# Designing an antibody against Immunity protein 53

The starting design is an antibody Fv that sits against Immunity protein 53 from Eubacteriales, using loops from both of its chains.

Target: MSIDKFWIAYEYDREKMTAERVYRYDHGLMERKKIDGTWFEEREALCIFCGEDWDYEDITEEEANKITVKF

Starting design: VH: QVQLKESGPGLVAPSQSLSITCTVSGFSETPSVDSWIRQPPGKGLEWLGVIIFDVNEFYNSAFLSRLSISKDNSKSQVFLKMNSLQTDDTAIYYCVRKEKYGYQVWGAGTTVTVSS VL: DVLMTQTPLSLPVSLGDQASISCRSSQSLLSSYGKNVVEWYLQKPGQSPQLLIYKASNRFSGVPDRFSGSGSGTDFTLKINRVEAEDLGLYYCFQTFTSQSTFGGGTKLEIK

Structure prediction before any mutation:
Amino acid sequence: MSIDKFWIAYEYDREKMTAERVYRYDHGLMERKKIDGTWFEEREALCIFCGEDWDYEDITEEEANKITVKF
Amino acid sequence: QVQLKESGPGLVAPSQSLSITCTVSGFSETPSVDSWIRQPPGKGLEWLGVIIFDVNEFYNSAFLSRLSISKDNSKSQVFLKMNSLQTDDTAIYYCVRKEKYGYQVWGAGTTVTVSS
Amino acid sequence: DVLMTQTPLSLPVSLGDQASISCRSSQSLLSSYGKNVVEWYLQKPGQSPQLLIYKASNRFSGVPDRFSGSGSGTDFTLKINRVEAEDLGLYYCFQTFTSQSTFGGGTKLEIK
């Protein structure tokens, strides 16, 4: 995983292309994907790396763009 | 197998600034999350702050005005700077790295004594 | 800031006793995803601290099964089923739920 730019998903189902949560990170900007497919900044989500839950899966940018989030 | 080693000044006079360098060696596939934690003599652990990757810092509110954490990835180093030292800043200072779950990698610590 | 209150401050025991250490937080540490973001650390005499328990109840690799963590929300407990000499030292709970992480005040486990 690059520390400059990455995409992660929680509860990713590759067959359905769905996930519970999807995040993208770019040089300090942490964003969460919405149900409508747009992204919003959520700086407090960086607490994932402080100790919240490391059970995410690394995904590609293409996967992040195609995934439908459930909530 | 990441290893951390702190290097600091040992003895510092009151009102001066403290600089400690943490040198990181070894390889990890997880993103780097590095913290500074201190322990005054005979007292408990005190979390000072964290740098997430190399640009996202969070600090203990009690130290926010005089503490900074920074990182130089090209040298594999993490830095602690603390201004306006007082005698109650005497402590062992630890550099700590989070590996997936919890602070799994601790340096041995460096003792800083603030005395005239 | 989240306050972490540990009790007792000192816990004298005989080898083979069960030991129990309590940690209470000033706010819930249960994430919206159902995880309690609490860790337990042991600092043996003369050593750096070491991770024992993460996410309230998961033993870190290599930690003996006589250690167990439990609790949810604001109340958390570390238990040692049969204390051994190597278990003596300072125990800390630690929250990483907020961006400003907090240690408890510590509990010294020592021989009577």
């Amino acid at each position: 995983m690059s520390i400059d730019k990455f995409w992660i998903a929680y509860e990713y189902d590759r067959e359905k292309m769905t996930a519970e949560r999807v995040y993208r990170y770019d040089h300090g900007l942490m964003e969460r994907k919405k149900i409508d497919g747009t992204w919003f900044e959520e700086r407090e989500a960086l607490c994932i790396f402080c100790g919240e839950d490391w059970d995410y899966e690394d995904i590609t940018e293409e996967e992040a763009n195609k995934i439908t989030v459930k909530f | 197998q990441v290893q951390l080693k702190e290097s600091g000044p040992g003895l510092v006079a009151p009102s001066q600034s403290l600089s400690i360098t943490c040198t990181v060696s070894g390889f990890s596939e997880t993103p780097s999350v590095d913290s500074w934690i201190r322990q005054p003599p005979g007292k408990g652990l005190e979390w000072l702050g964290v740098i997430i990757f190399d640009v996202n810092e969070f600090y203990n509110s009690a130290f926010l005005s005089r503490l900074s954490i920074s990182k130089d990835n090209s040298k594999s180093q993490v830095f602690l700077k603390m201004n306006s030292l007082q005698t109650d800043d005497t402590a062992i200072y630890y550099c700590v790295r989070k590996e997936k779950y919890g602070y799994q990698v601790w340096g041995a610590g460096t003792t800083v004594t603030v005395s005239s | 800031d989240v306050l972490m209150t540990q009790t007792p401050l000192s816990l004298p025991v005989s080898l083979g006793d069960q030991a129990s250490i309590s940690c209470r937080s000033s706010q819930s540490l249960l994430s919206s995803y159902g995880k309690n973001v609490v860790e337990w650390y042991l600092q043996k005499p003369g050593q750096s601290p070491q991770l024992l328990i993460y996410k309230a109840s998961n033993r870190f690799s290599g930690v003996p099964d006589r250690f167990s963590g439990s609790g949810s929300g604001t109340d958390f407990t570390l238990k040692i089923n049969r204390v051994e000499a190597e278990d003596l030292g300072l125990y800390y709970c630690f929250q990483t739920f907020t961006s400003q992480s907090t240690f408890g005040g510590g509990t010294k486990l020592e021989i009577k």

Binder residues carry H: for the heavy chain or L: for the light, and target residues have no prefix. Numbering is sequential along each chain. Every structure and every change in binding here is computed, not measured.

H:Val33, H:Ile52 and H:Phe53 cover a largely nonpolar surface made of Phe6, Tyr25, Leu46, Phe49, Cys50 and Trp54. H:Asn56 hydrogen-bonds to Tyr25, while H:Lys98 and L:Thr96 bond to the Cys50 backbone. L:Lys35 and L:Lys55 form salt bridges with Asp55. Each mutant is made from the best design so far, called the template.

## Mutant 1

Problem: The swaps are H:E29N, H:D54A, L:Y33N and L:F97Q. H:Glu29 grazes Met1, H:Asp54 lies near the like-charged Asp4, L:Tyr33 hydrogen-bonds to Arg21 and Arg32, and L:Phe97 brushes Cys47. Should this mutant bind worse than the template?

Solution: No, it is predicted to bind about the same, so the template stays. L:Asn33 bonds only to Arg21, L:Gln97 still brushes Cys47, and neither new heavy-chain residue makes steady contact. Relief of charge repulsion may offset the lost contacts.

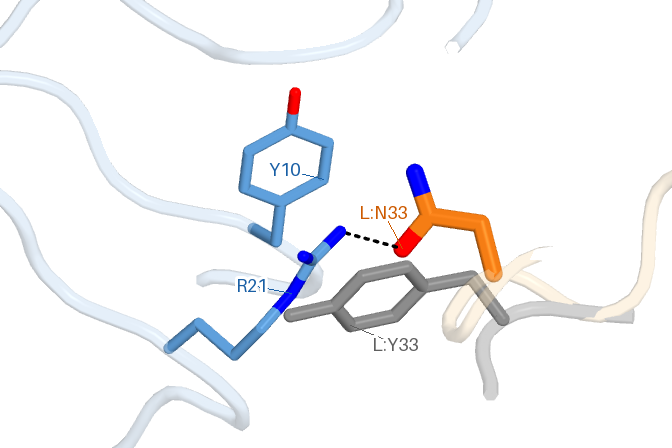
L:Y33N near Tyr10 and Arg21, with the old binder laid onto the new pose, the old side chain gray, the new one orange and target residues blue. The close-ups each come from a single predicted structure, whose polar contacts are dashed; the discussion ignores those that don't recur across predictions.

## Mutant 2

Problem: H:Phe53 rests against Phe6, Tyr25 and Phe49, and H:Phe58 against Arg43. Say whether H:F53Y with H:F58L affects binding.

Solution: It seems to: predicted binding weakens greatly, and the pair is dropped. The mutant has no reliable pose, so contacts cannot explain the loss. A hydroxyl may be unwelcome in the aromatic patch, but either swap could be responsible.

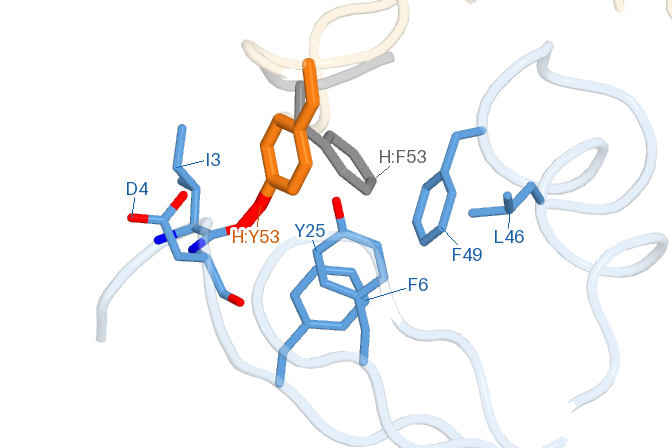
H:F53Y with Ile3, Asp4, Phe6, Tyr25, Leu46 and Phe49.

## Mutant 3

Problem: H:Ser32 only just reaches Ile3. Can the H:S32Y mutant out-bind the template?

Solution: Yes, by a wide predicted margin, and it becomes the template. H:Tyr32 lies against Met1 and Ile3. Its ring probably buries nonpolar surface that serine is too short to cover, outweighing a few contacts lost elsewhere.

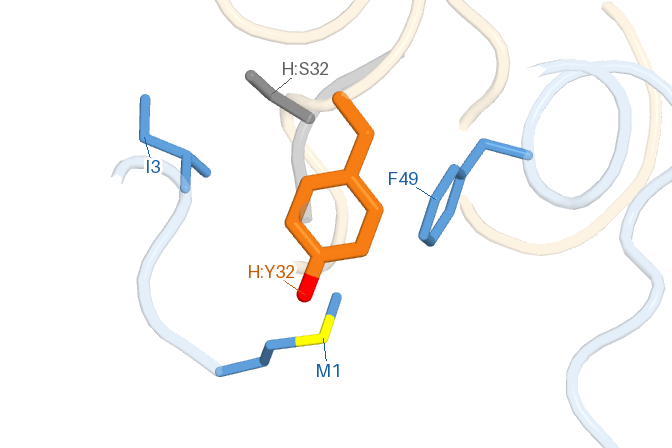
H:S32Y beside Met1, Ile3 and Phe49.

## Mutant 4

Problem: H:Phe53 touches Ile3, Phe6, Tyr25 and Phe49, while L:Ser99 hydrogen-bonds to Glu44. In deciding what to keep, should we expect weaker binding from H:F53L with L:S99L?

Solution: No, we should expect much stronger binding, and both swaps are kept. H:Leu53 retains the three aromatic partners, and L:Leu99 trades the Glu44 bonds for packing against Leu46 and Cys47. H:Asp54 also settles against Asp4 and Tyr25, hydrogen-bonding to the latter. A closer nonpolar fit is plausible, though the credit cannot be divided.

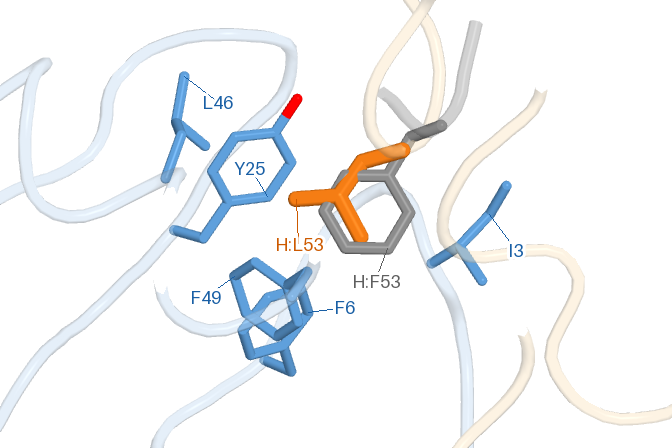
H:F53L among Ile3, Phe6, Tyr25, Leu46 and Phe49.

## Mutant 5

Problem: H:Pro31 grazes Ile3, and H:Tyr32 covers Ile3 and Phe49. L:Tyr33 leans on Arg21 and bonds to Arg32, while L:Thr96 both touches Cys50 and bonds to its backbone. Do H:P31D, H:Y32N, L:Y33F and L:T96S together affect binding?

Solution: They seem to: modelled binding weakens, and the template stands. H:Asp31 and H:Asn32 make only glancing contact. L:Phe33 meets Tyr10 and Arg21 but lacks the Arg32 bond, and L:Ser96 keeps its bond without the packing. Losing the H:Tyr32 ring probably contributes, given mutant 3.

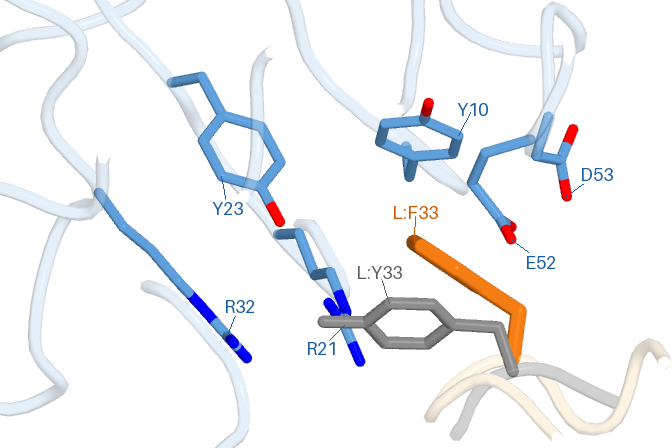
L:Y33F with Tyr10, Arg21, Tyr23, Arg32, Glu52 and Asp53.

## Mutant 6

Problem: L:Ser32 has no steady partner on the target. Can the L:S32E mutant out-bind the template?

Solution: No, the prediction is a tie, and the template is unchanged. L:Glu32 forms a salt bridge with Arg32, but other contacts slip, including the bond from L:Thr96 to Cys50. The bridge may do little more than repay the cost of taking two charges from water.

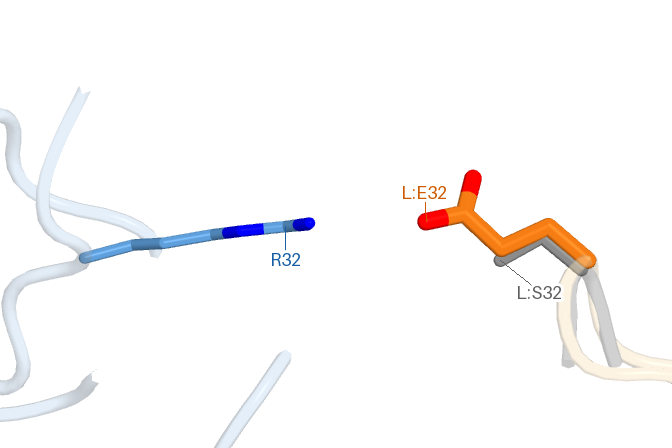
L:S32E beside Arg32.

## Mutant 7

Problem: H:Asp54 fits against Asp4 and Tyr25 and hydrogen-bonds to Tyr25. Should the H:D54E mutant bind worse than the template?

Solution: Yes, it is computed to bind worse and is set aside. H:Glu54 reaches Ile3 but leaves Tyr25, while staying near Asp4. The extra methylene apparently spoils the hydrogen bond without relieving the repulsion.

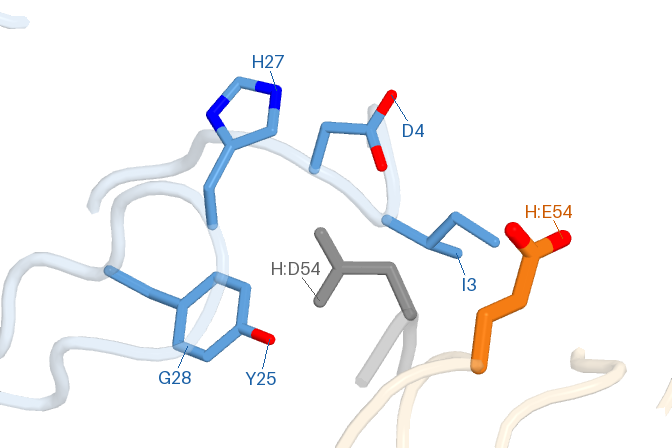
H:D54E with Ile3, Asp4, Tyr25, His27 and Gly28.

## Mutant 8

Problem: H:Pro31 makes slight contact with Ile3. Say whether H:P31I affects binding.

Solution: It doesn't appear to: predicted binding is about level, so the template stays. H:Ile31 nestles against Met1, Ile3, Phe6 and Phe49, which should suit a branched hydrocarbon. The contacts do not explain why this brings no gain.

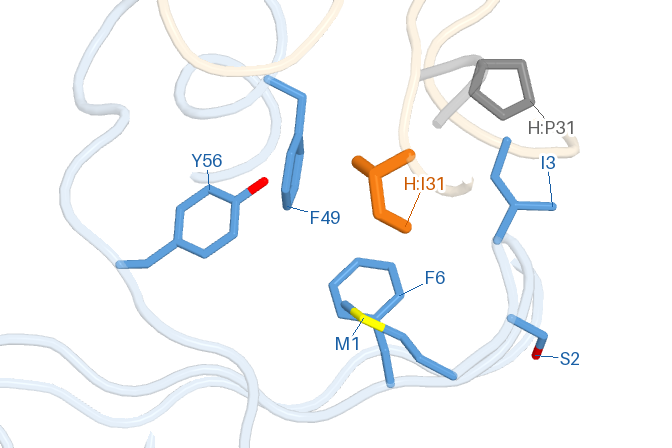
H:P31I near Met1, Ile3, Phe6 and Phe49, with the old binder laid onto the new pose.

## Mutant 9

Problem: H:Asn56 hydrogen-bonds to Tyr25 and Arg43 and touches Leu46, while L:Thr96 holds Cys50. Can a mutant with H:N56D and L:T96V out-bind the template?

Solution: No, it is predicted to fall far short and is discarded. H:Asp56 keeps Leu46 and forms a salt bridge with Arg43, but both it and H:Asp54 lose Tyr25. L:Val96 merely skims Cys50, Gly51 and Glu52. Each swap removes a side-chain hydrogen-bond donor, so either may be costly despite preserving shape.

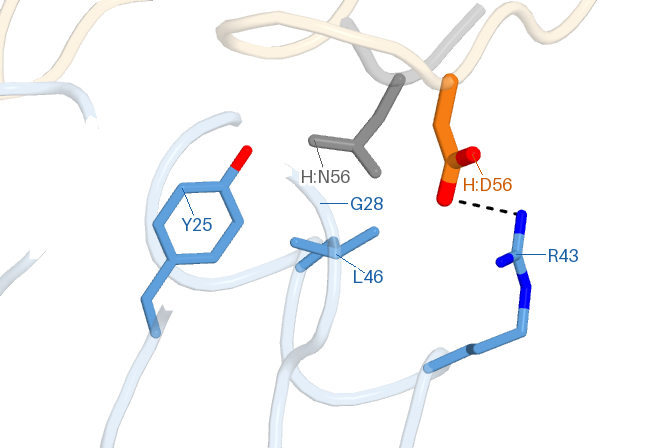
H:N56D with Tyr25, Gly28, Arg43 and Leu46.

## Mutant 10

Problem: The swaps are H:V33M, H:D54F, L:E39Y and L:T96Y. H:Val33 touches Phe49 and Cys50, H:Asp54 bonds to Tyr25, L:Glu39 grazes Cys50, and L:Thr96 bonds to the Cys50 backbone. Should this mutant bind worse?

Solution: Yes, far worse in the prediction, and none of it is kept. H:Met33 and L:Tyr96 pack only against Cys50, L:Tyr39 hardly engages, and H:Phe54 meets Ile3 in place of Tyr25. Three larger side chains may crowd the space around Cys50, and the two hydrogen bonds are gone.

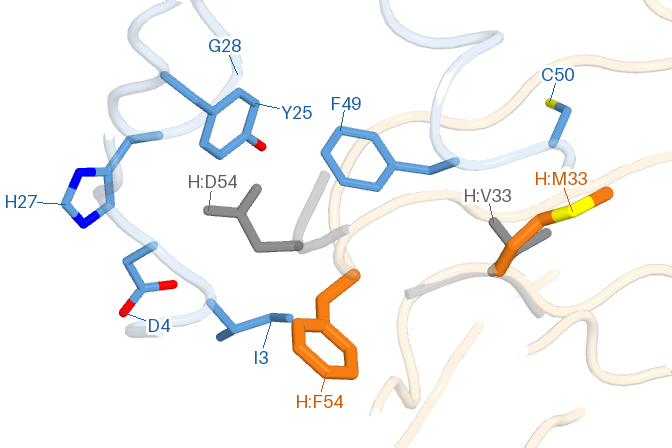
H:D54F and H:V33M with target residues including Ile3, Asp4, Tyr25, Phe49 and Cys50.

## Mutant 11

Problem: H:Pro31 grazes Ile3, L:Lys55 rests on Trp54, and H:Glu99 and L:Ser32 have no steady partners. Do H:P31I, H:E99S, L:S32E and L:K55E together affect binding?

Solution: They seem to: predicted binding improves, and all four enter the template. H:Ile31 covers Met1, Phe6 and Phe49, and H:Tyr101 gains a bond to Asp55. H:Ser99 and L:Glu55 brush Trp54, while L:Glu32 makes no lasting contact. Since H:P31I and L:S32E each tie alone, the gain presumably involves the other swaps or the combination.

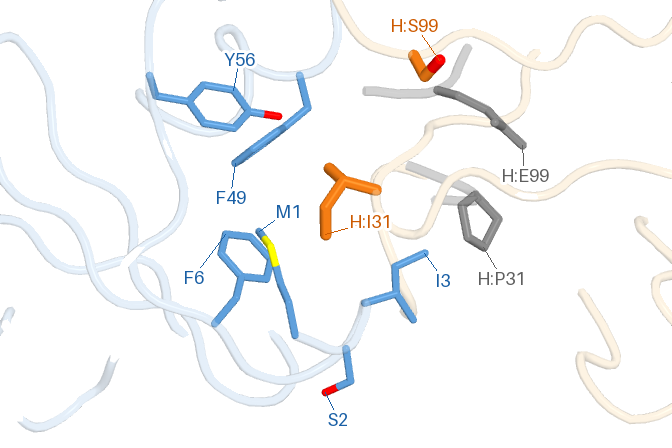
H:P31I and H:E99S with Met1, Ile3, Phe6, Phe49 and Tyr56, the old binder laid onto the new pose.

## Mutant 12

Problem: H:Ile52 touches Leu46, Phe49 and Cys50. H:Asp54 bonds to Tyr25, H:Asn56 bonds to Tyr25 and Arg43, and L:Glu32 is unengaged. Can a mutant with H:I52L, H:D54S, H:N56Q and L:E32L out-bind the template?

Solution: No, its computed binding falls far short, and the template stays. H:Leu52 loses Leu46, H:Ser54 bonds to Asp4, H:Gln56 turns to the Gly28 backbone, and L:Leu32 remains free. The new bonds seem poor substitutes for those to Tyr25 and Arg43, though no swap is tested alone.

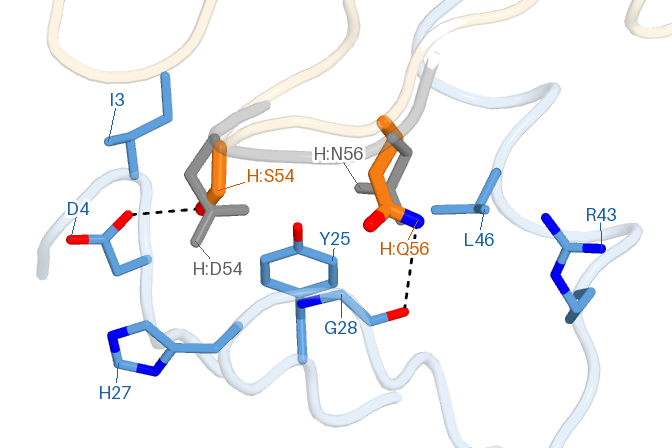
H:D54S and H:N56Q with target residues including Asp4, Tyr25, Gly28 and Arg43.

## Mutant 13

Problem: H:Asn56 links Tyr25 and Arg43 while resting on Leu46. Should the H:N56S mutant bind worse than the template?

Solution: Yes, it is predicted to bind far worse and is dropped. H:Ser56 scarcely reaches Arg43 and Leu46, and H:Asp54 loses its hold on Asp4 and Tyr25. Serine is probably too short to replace the amide, which seems to support its neighbor's contacts as well as its own.

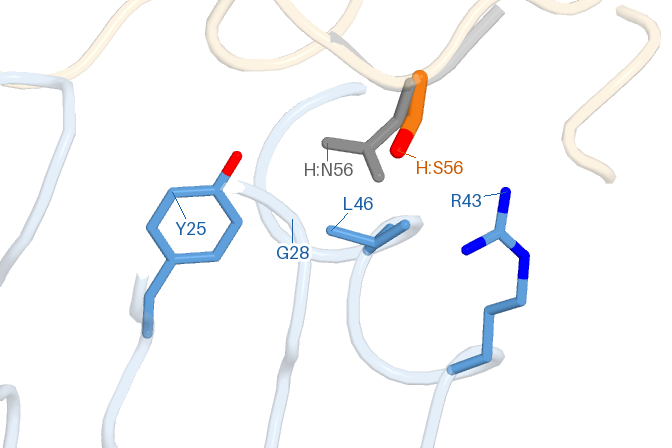
H:N56S with Tyr25, Gly28, Arg43 and Leu46.

## Mutant 14

Problem: H:Tyr32 covers Ile3, H:Ser99 brushes Trp54, L:Lys35 pairs with Asp55, and L:Thr96 holds Cys50. Say whether H:Y32E, H:S99G, L:K35F and L:T96H together affect binding.

Solution: They seem to: modelled binding weakens sharply, so the template stands. H:Glu32 loses contact, and H:Gly99 still brushes Trp54. L:Phe35 lies against Asp53, while L:His96 keeps the Cys50 backbone bond but shifts its packing to Gly51. The missing tyrosine ring and salt bridge are both plausible causes.

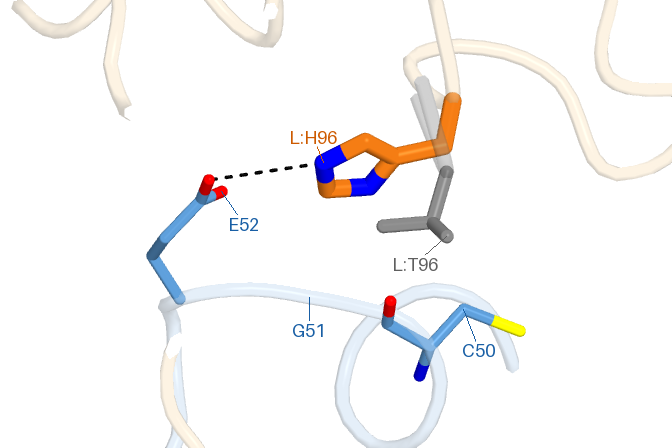
L:T96H beside Cys50, Gly51 and Glu52.

## Mutant 15

Problem: H:Asn56 bonds to Tyr25 and Arg43, and L:Thr96 to Cys50. L:Glu55 skims Gly51 and Trp54, and L:Phe97 skims Cys47. Can a mutant with H:N56D, L:E55D, L:T96V and L:F97H out-bind the template?

Solution: No, it is expected to fall far short and is not kept. H:Asp56 again forms the Arg43 salt bridge and loses Tyr25, and the three new light-chain residues make only faint contact. The two swaps shared with mutant 9 are the likeliest cause.

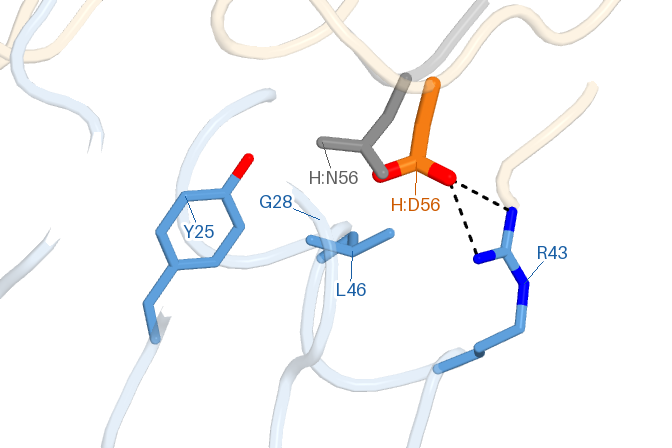
H:N56D among Tyr25, Gly28, Arg43 and Leu46.

## Mutant 16

Problem: L:Lys35 forms a salt bridge with Asp55, and L:Leu99 lies against Glu44, Leu46 and Cys47. Should L:K35L with L:L99Y weaken binding?

Solution: Yes, the predicted loss is large, and the template stays. L:Leu35 touches Asp53 but cannot pair with a charge. L:Tyr99 bonds to the Arg43 and Glu44 backbones but leaves Leu46. Those bonds apparently fail to repay the lost salt bridge and packing, though the two swaps cannot be separated.

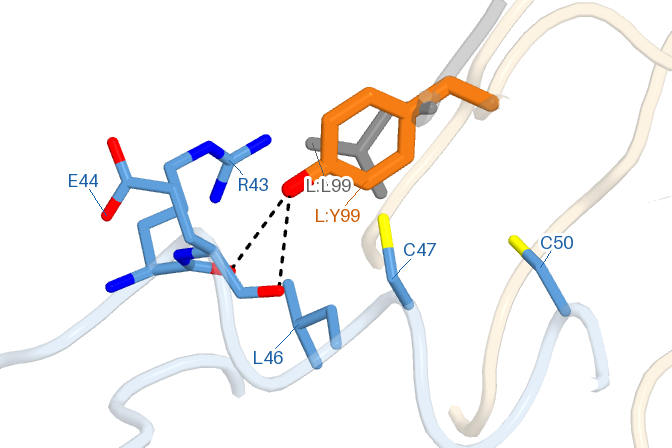
L:L99Y with Arg43, Glu44, Leu46, Cys47 and Cys50.

## The final design and what the target wants

The best design is mutant 11, predicted to bind far better than the start, with a confidently modelled interface. It carries H:P31I, H:S32Y, H:F53L, H:E99S, L:S32E, L:K55E and L:S99L.

Final design: VH: QVQLKESGPGLVAPSQSLSITCTVSGFSETIYVDSWIRQPPGKGLEWLGVIILDVNEFYNSAFLSRLSISKDNSKSQVFLKMNSLQTDDTAIYYCVRKSKYGYQVWGAGTTVTVSS VL: DVLMTQTPLSLPVSLGDQASISCRSSQSLLSEYGKNVVEWYLQKPGQSPQLLIYEASNRFSGVPDRFSGSGSGTDFTLKINRVEAEDLGLYYCFQTFTLQSTFGGGTKLEIK

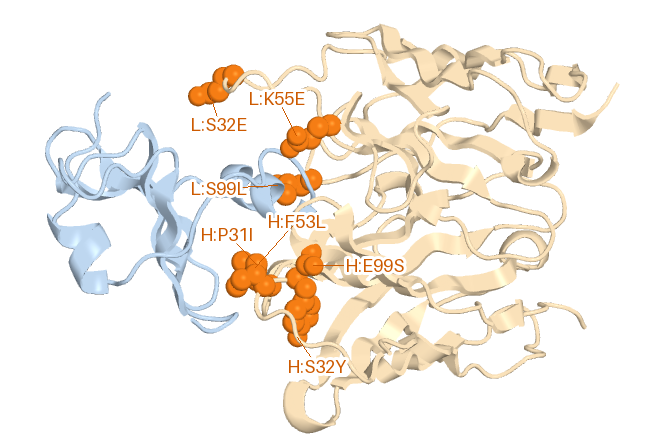
The whole final complex, with the target pale blue, the binder pale orange and side chains that differ from the start as orange spheres.

The predictions favor nonpolar cover over Met1, Ile3, Phe6, Leu46 and Phe49. The clearest single gain is the aromatic ring of H:Tyr32. H:Leu53 and L:Leu99 are favored as a pair, alongside the original H:Val33 and H:Ile52.

At Tyr25 and Arg43, the predictions favor polar groups of exact length: the amide of H:Asn56 and, once it bonds to Tyr25, the short carboxylate of H:Asp54. They also favor the small, hydroxyl-bearing L:Thr96 at Cys50 and the positive L:Lys35 at Asp55, although that evidence comes only from combined swaps.

They argue against shortening H:Asn56 or lengthening H:Asp54 and, less directly, against adding bulk around Cys50 or making L:Lys35 hydrophobic. An added contact alone is no reason to keep a swap, since extra packing and a new salt bridge can each leave predicted binding unchanged.